Interviewer: The target is an archaeal RPA associated protein, with this sequence: MSAGTRETAWRVFSSELNTASYEIKAEAEKMPSYQLSRLGAMINRVLIAGVLTEKENVGSPEEPLWRGRIQDVASGTVYINIGRYQPEAAAAMVDIEPPCLVAVVGKVKSYTTEDQRTYVSVRPERIIPIDENTQREWLLDTARSTWKRLVDMKTAMGTIDKSVAGLTKEGFSELSAKGISLALEQYGMPDSAMFLKSIQAALRTLLPDKNVDLGLPEDLSENPEEIDLEPQSSGDDSEDKEEIVLELLTELDTEGKGAPRDDLERRAEQEGISSMELEEITNTLMDKGVIYEPNLRYLKRI

The starting design is a 72-residue minibinder: MTVFDKYSPKELVETLERLLDADDFKEAAQSEEGRDMVEEMSRRFGVDPENPRQAVALLLQALVVLYEKYMQ

Predicted complex (target, then binder):
Amino acid sequence: MSAGTRETAWRVFSSELNTASYEIKAEAEKMPSYQLSRLGAMINRVLIAGVLTEKENVGSPEEPLWRGRIQDVASGTVYINIGRYQPEAAAAMVDIEPPCLVAVVGKVKSYTTEDQRTYVSVRPERIIPIDENTQREWLLDTARSTWKRLVDMKTAMGTIDKSVAGLTKEGFSELSAKGISLALEQYGMPDSAMFLKSIQAALRTLLPDKNVDLGLPEDLSENPEEIDLEPQSSGDDSEDKEEIVLELLTELDTEGKGAPRDDLERRAEQEGISSMELEEITNTLMDKGVIYEPNLRYLKRI
Amino acid sequence: MTVFDKYSPKELVETLERLLDADDFKEAAQSEEGRDMVEEMSRRFGVDPENPRQAVALLLQALVVLYEKYMQ
């Protein structure tokens, strides 16, 4: 039971959650703490849907400690931990066999290593199997929520007084103004392309054709070269690079734990695949369901 | 004449956002702007009026394109 504040579960893609590295610590023992997203979400609880790809009991059969990995179809991997303080989730986890579509509601926790890398995970209050229709509803709801946060952030960036008071005068709720103001202070301007990419990945799952042509006039403005629609640069070159990455993933996966990301990056660069290209290729392969991310440091072929 | 000839980019974004945020898509689409957009989507893209999820997803895709082009 929360001490006087009810926390609504946020719908975020894993890319937004996993980059929510700044912790807003609780001011008192019974007050909530938050992970601040780059789009200004002050996250205590989340609702996540995706494929549970692995589960491991690191406790005993009588007192389980579950660890799990959920792959968000749109953007990446969420790690979950379930212990004795989550008895409903622990009981449910016994019967869930990966791979399985699940929905999770739970609190967000972070851990920062000595080398200053922050890992975000979820402590499920509930985990349940879901069907594809439920996953599609979550994808749409999450895309809508992410879109609203992007628009709110853009509006705030155009506001002269970006303090909580200034944003509240512009019509933002106190919660949004606090989160946005702090996110701008802690992270600076967000990379909107990353979040639009997550939205687009979700929409590709929802729409019948991935190349929806909206029929927009080429010149809605006086500047005819303003938007570089996704160029058709895919071809023999792109497919060759995907095969190279898949081969490297197989080669570097020496112990069955997956290929280390650092090693993959170094080896891909030796093959002429830049760090940016590698990110695009691995995201494409994950979108196709050919590889997954067993943890933040590894990629593995399915 | 298309909705892009009839409405400014700002009006299109506002209409799409209202449709996207509506608790009741059917009711929200009763405005002139909303009806024009739904008719365009149905005619142009074969959106199933019995499948509001696909309609809303398509509207959001249109917003993403307009955002990249005009709302940065």

Where do they meet?

Designer: The binder's fourth helix lies along a largely hydrophobic surface formed by target L140, W147, L196, I199 and L203. Target E137, R144, K148 and K154 add charge, and a loop supplies L207, V212 and L214. All structures and binding effects here are computed predictions, not experimental measurements.

Interviewer: Each variant is compared with the best design so far, the incumbent. What is the expected effect of binder replacement R44N?

Designer: It is expected to diminish binding. R44, in helix 3, only grazes target D213, L214 and G215. The variant has no reliable pose, and those faint contacts don't explain the loss.

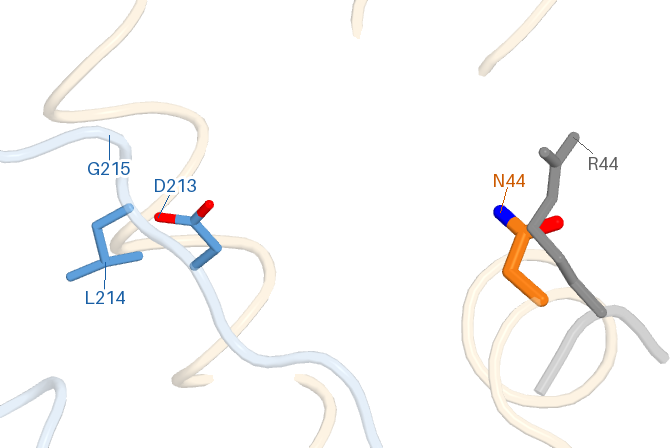
R44N beside target D213, L214 and G215, with the old side chain gray, the new one orange and target residues blue. In every panel, a dashed line is a polar contact in that particular model; only those that persist from model to model count as bonds in the text.

Interviewer: Assume D21I is introduced. Is binding predicted to drop?

Designer: Yes, it's predicted to drop. D21, in helix 1, forms a salt bridge with target K148. Isoleucine's placement is uncertain, but it cannot supply that charge, a plausible reason for the decline.

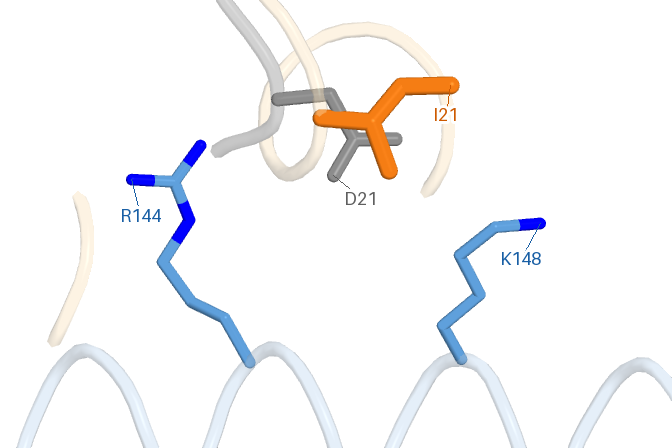
D21I with target R144 and K148.

Interviewer: Does the variant with D21W, L60A and Q72D bind less well than the incumbent?

Designer: Yes, less well in the model, with no dependable pose. Besides D21's salt bridge, it removes a helix 4 leucine nestled among target A143, R144, W147, I199 and L203. Terminal Q72 originally hydrogen-bonds to target K154 through its backbone. No single replacement can be blamed.

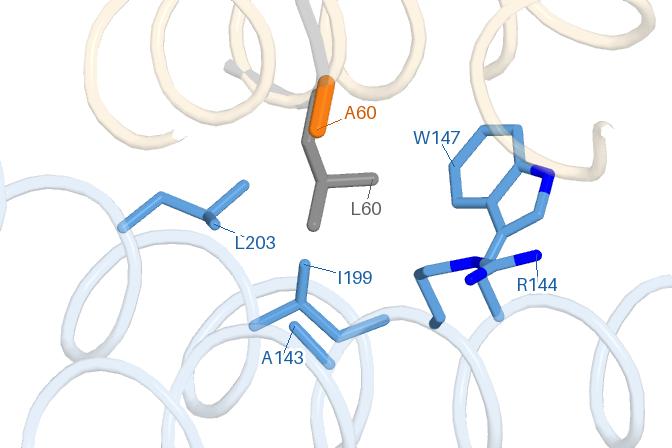
L60A among target A143, R144, W147, I199 and L203.

Interviewer: Could Y67M boost affinity?

Designer: No, it is predicted to reduce it. Y67, in helix 4, rests against target W147, K154 and L196. The variant can't be placed with confidence, but flexible methionine may cover that patch less well than a broad ring.

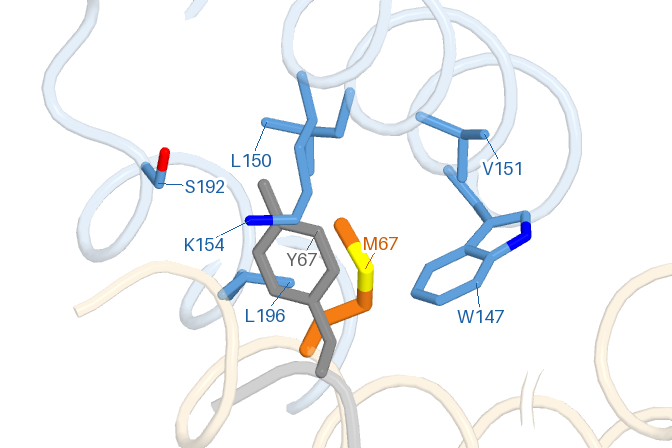
Y67M near target W147, V151, K154 and L196.

Interviewer: With Q54I, A57S and Q61M, is binding tighter or looser?

Designer: Looser, by prediction. In the incumbent's helix 4, Q54 brushes target L207, A57 sits against L206 and L207, and Q61 meets L203. Polar serine may suit those leucines poorly, but the replacements come together and the new pose is unresolved.

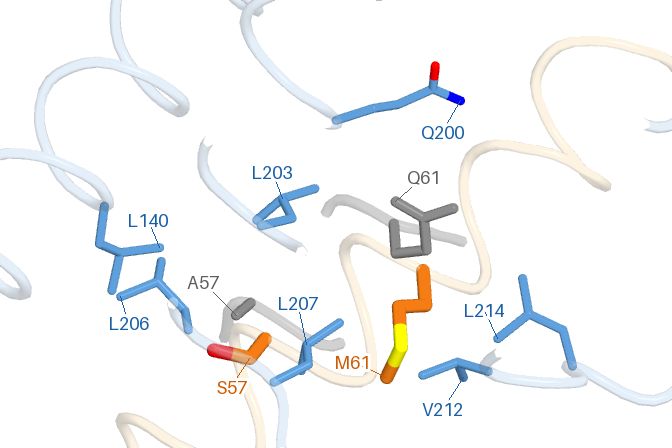
Q61M and A57S, with the variant laid onto the earlier design's pose, near target L203, L206 and L207.

Interviewer: What should we expect from E17Q, L20I and A57L together?

Designer: Binding is expected to diminish. In helix 1, E17 skims target W147 and V151, while L20 touches target R144 and hydrogen-bonds to it through the backbone. Leucine at 57 might crowd target L206 and L207, though no trustworthy pose confirms that.

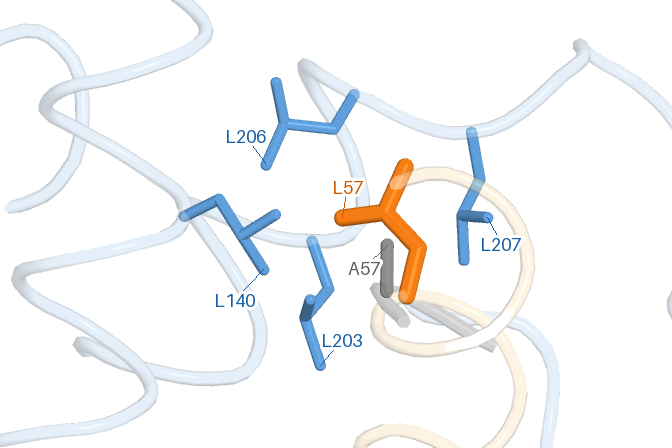
A57L with target L140, L203, L206 and L207.

Interviewer: Suppose R53E is introduced. Does predicted binding fall?

Designer: Yes, it's predicted to fall. R53, in helix 4, hydrogen-bonds to target N133, pairs with E137, and lies against L140 and the like-charged R136. The new geometry is uncertain, but glutamate may be repelled by E137.

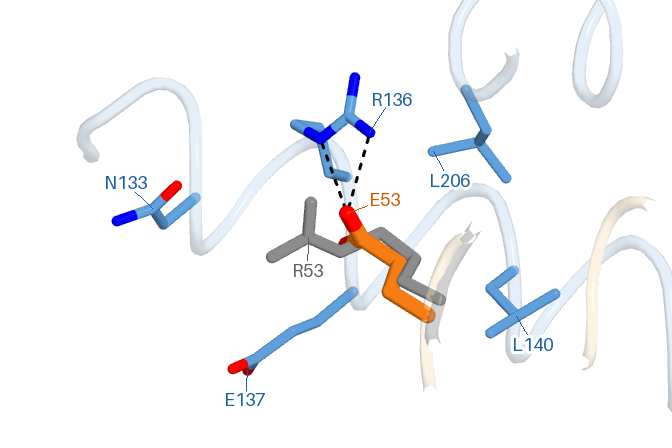
R53E near target N133, R136, E137 and L140.

Interviewer: Does V64F bind less well than the incumbent?

Designer: Yes, its modelled binding is weaker, so the starting design remains the incumbent. V64, in helix 4, fits among target W147, L196, I199 and Q200. Phenylalanine may be too bulky, although no clear pose emerges.

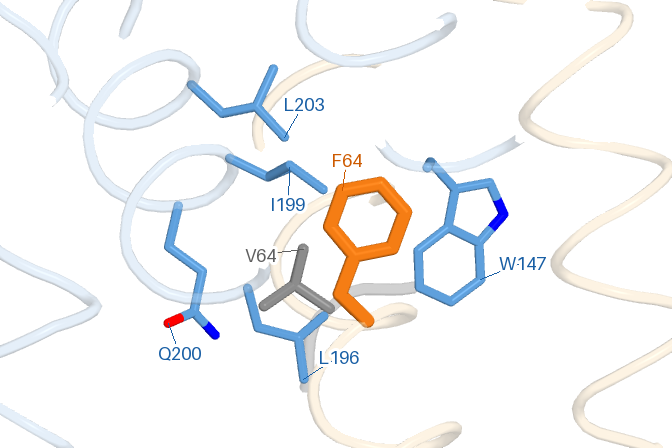
V64F among target W147, L196, I199 and Q200.

Interviewer: Could E17Q alone boost binding?

Designer: Yes, the predicted boost is large, and this becomes the incumbent. Where glutamate hardly reaches target W147, glutamine hydrogen-bonds to it. Binder V47 also gains contact with target P208, and binder Q54 hydrogen-bonds to the backbone of target L206. A neutral amide probably suits the nonpolar surroundings better than a charge. The earlier loss with E17Q therefore seems to involve L20I, A57L or both.

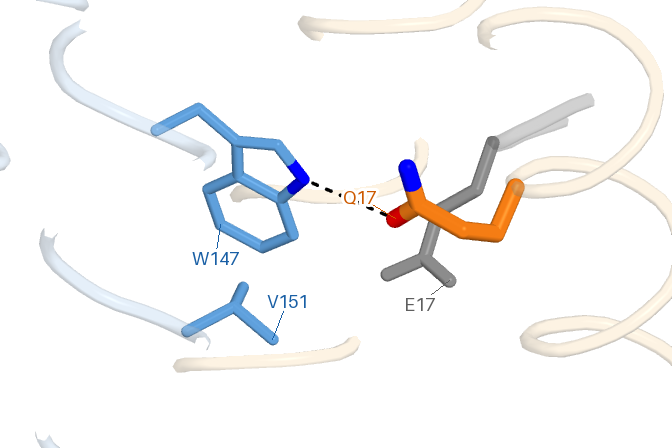
E17Q beside target W147 and V151.

Interviewer: Does adding M41Y make binding tighter or looser?

Designer: Far looser, the model predicts. M41, in helix 3, only just reaches target L214. That contact explains little, and the variant lacks a reliable pose. Tyrosine might disturb the binder's own packing.

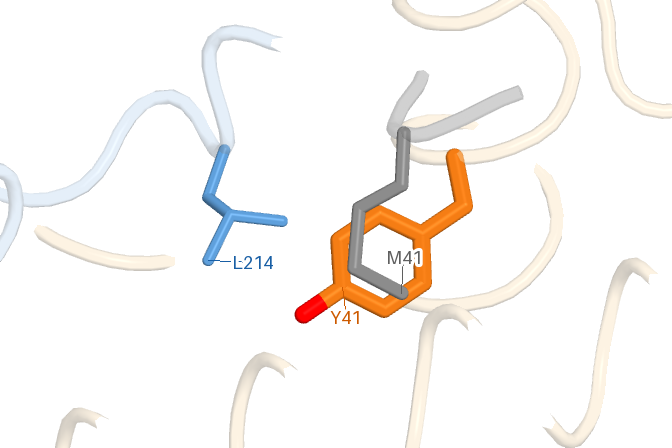
M41Y beside target L214.

Interviewer: What is the expected effect of F25P?

Designer: It is expected to enhance binding greatly, and is carried forward. F25, in helix 2, has no lasting target contact, whereas proline rests on target R144. Binder K26 gains a salt bridge with target E137, although binder L20 and V56 lose packing against R144, and L60 against target I199. Proline may reshape the helix's start to suit this edge of the site.

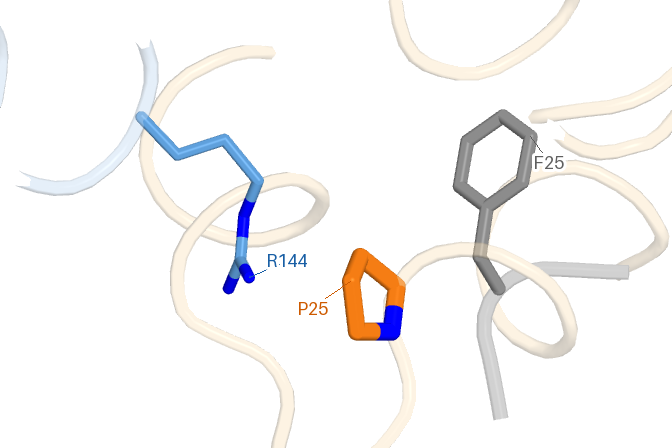
F25P beside target R144.

Interviewer: Assume L20Y is introduced. Is binding predicted to drop?

Designer: Yes, it's predicted to drop sharply. L20 hydrogen-bonds to target R144 through its backbone. Tyrosine also bonds to R144 and lies against it and W147, and binder V56 and V64 gain contacts. However, binder P25 leaves R144, K26 loses its salt bridge, and R53 leaves target L206. The large ring seems to displace more valuable interactions.

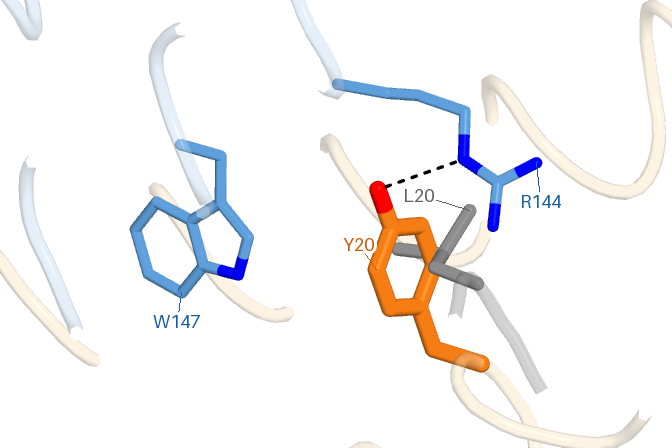
L20Y with target R144 and W147.

Interviewer: Does Q61L bind less well than the incumbent?

Designer: Yes, far less well by prediction. Q61 touches target L203 and L207, while leucine meets Q200, L203 and R204. Binder F45 and V64 gain contacts, but R44, R53 and A57 lose theirs with target L214, L206 and L207, respectively. Glutamine may help seat the helix beside the target loop.

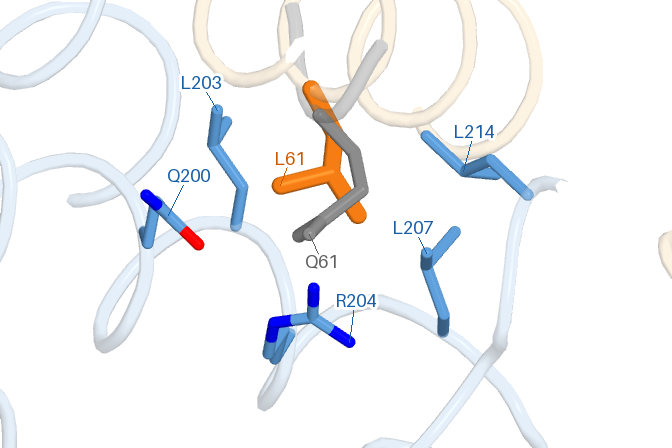
Q61L near target Q200, L203, R204 and L207.

Interviewer: Could L20V boost affinity?

Designer: Yes, it is predicted to, and the variant becomes the incumbent. Valine keeps the backbone hydrogen bond to target R144 and adds packing against it. Its compact side chain probably fits without displacing its neighbors.

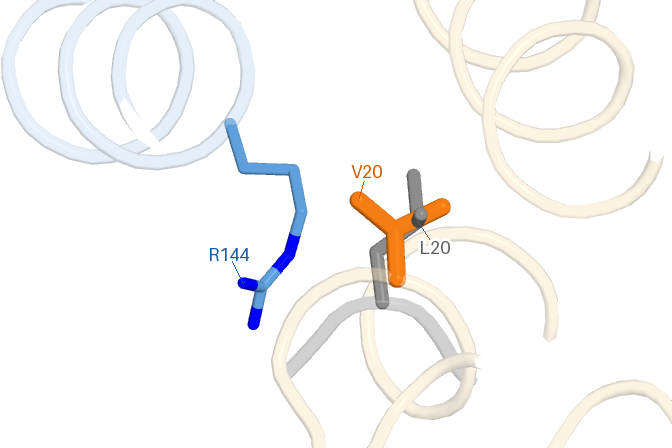
L20V beside target R144.

Interviewer: With T15V, D48K and L63V, is binding tighter or looser?

Designer: Tighter in the model, so all three are kept. Position 15, in helix 1, has no steady target contact either way. Loop residue 48 goes from none to grazing target P208, and residue 63, in helix 4, stays against target W147. The pose shifts, and binder E68 gains contact with target L196. The smaller valine might allow that shift, but no replacement can be credited alone.

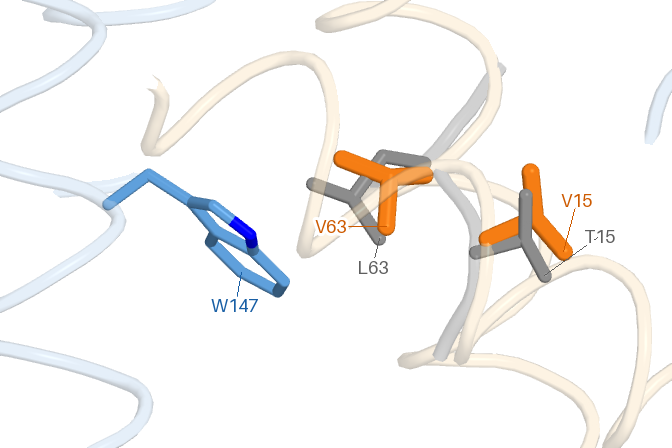
L63V and T15V, with target W147 and the old binder laid onto the new pose.

Interviewer: What effect is expected from R53M?

Designer: Essentially none is expected, so the incumbent stays. Methionine gives up the hydrogen bond to target N133 and the salt bridge with E137, but still lies against R136, E137 and L206. Relief from repulsion by R136 may offset the losses.

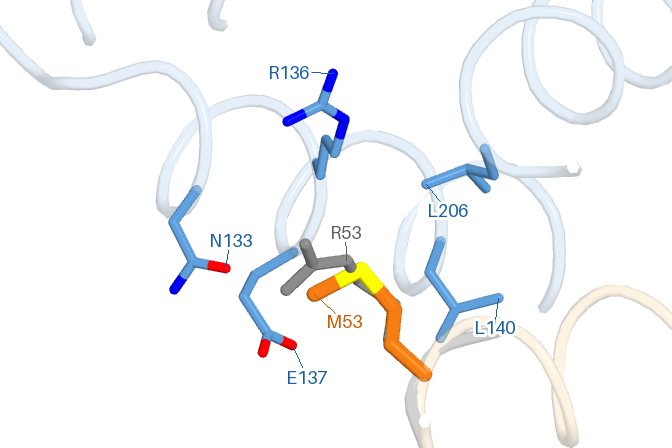
R53M near target N133, R136, E137 and L206.

Interviewer: Suppose E50K is introduced. Is binding predicted to drop?

Designer: No, it's predicted to stay about level, and the replacement isn't kept. Either side chain at this loop position merely skims target P208, which probably explains why reversing the charge matters little.

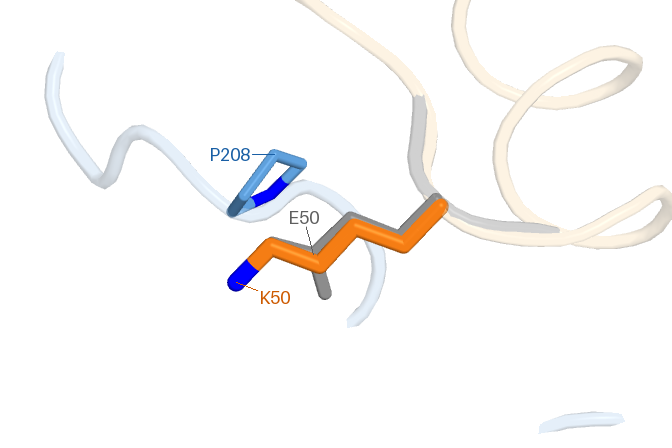
E50K beside target P208.

Interviewer: Which design ranks best overall?

Designer: The one carrying T15V, E17Q, L20V, F25P, D48K and L63V. It is predicted to bind far better than the start, with a confidently modelled interface.

Its sequence is: MTVFDKYSPKELVEVLQRLVDADDPKEAAQSEEGRDMVEEMSRRFGVKPENPRQAVALLLQAVVVLYEKYMQ

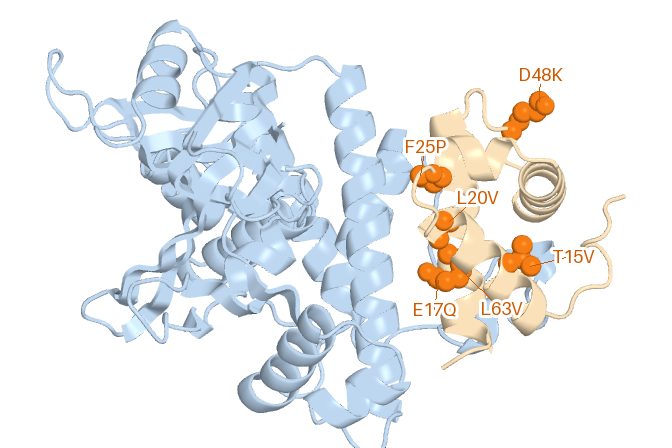
The final complex, with the target pale blue, the binder pale orange and side chains that differ from the start as orange spheres.

Interviewer: What does this target want from a binder?

Designer: The predictions favor a closely fitted hydrophobic face on helix 4. Binder L60, V63, V64 and Y67 gather around target W147, while V56 meets target L140 and small A57 meets L206 and L207. Single replacements support valine over phenylalanine at 64, tyrosine over methionine at 67, and glutamine over leucine at 61.

Around that face, they favor neutral Q17 hydrogen-bonding to target W147, compact V20 and P25 beside target R144, and acidic D21 near target K148. Binder K26 and E68 pair with target E137 and K154, respectively. Position 53 accepts arginine or methionine, whereas glutamate fares worse in the starting design.

They also argue against aromatic bulk at 20, 25 and 41. A side chain that touches more of the target can still weaken predicted binding when its neighbors lose their contacts.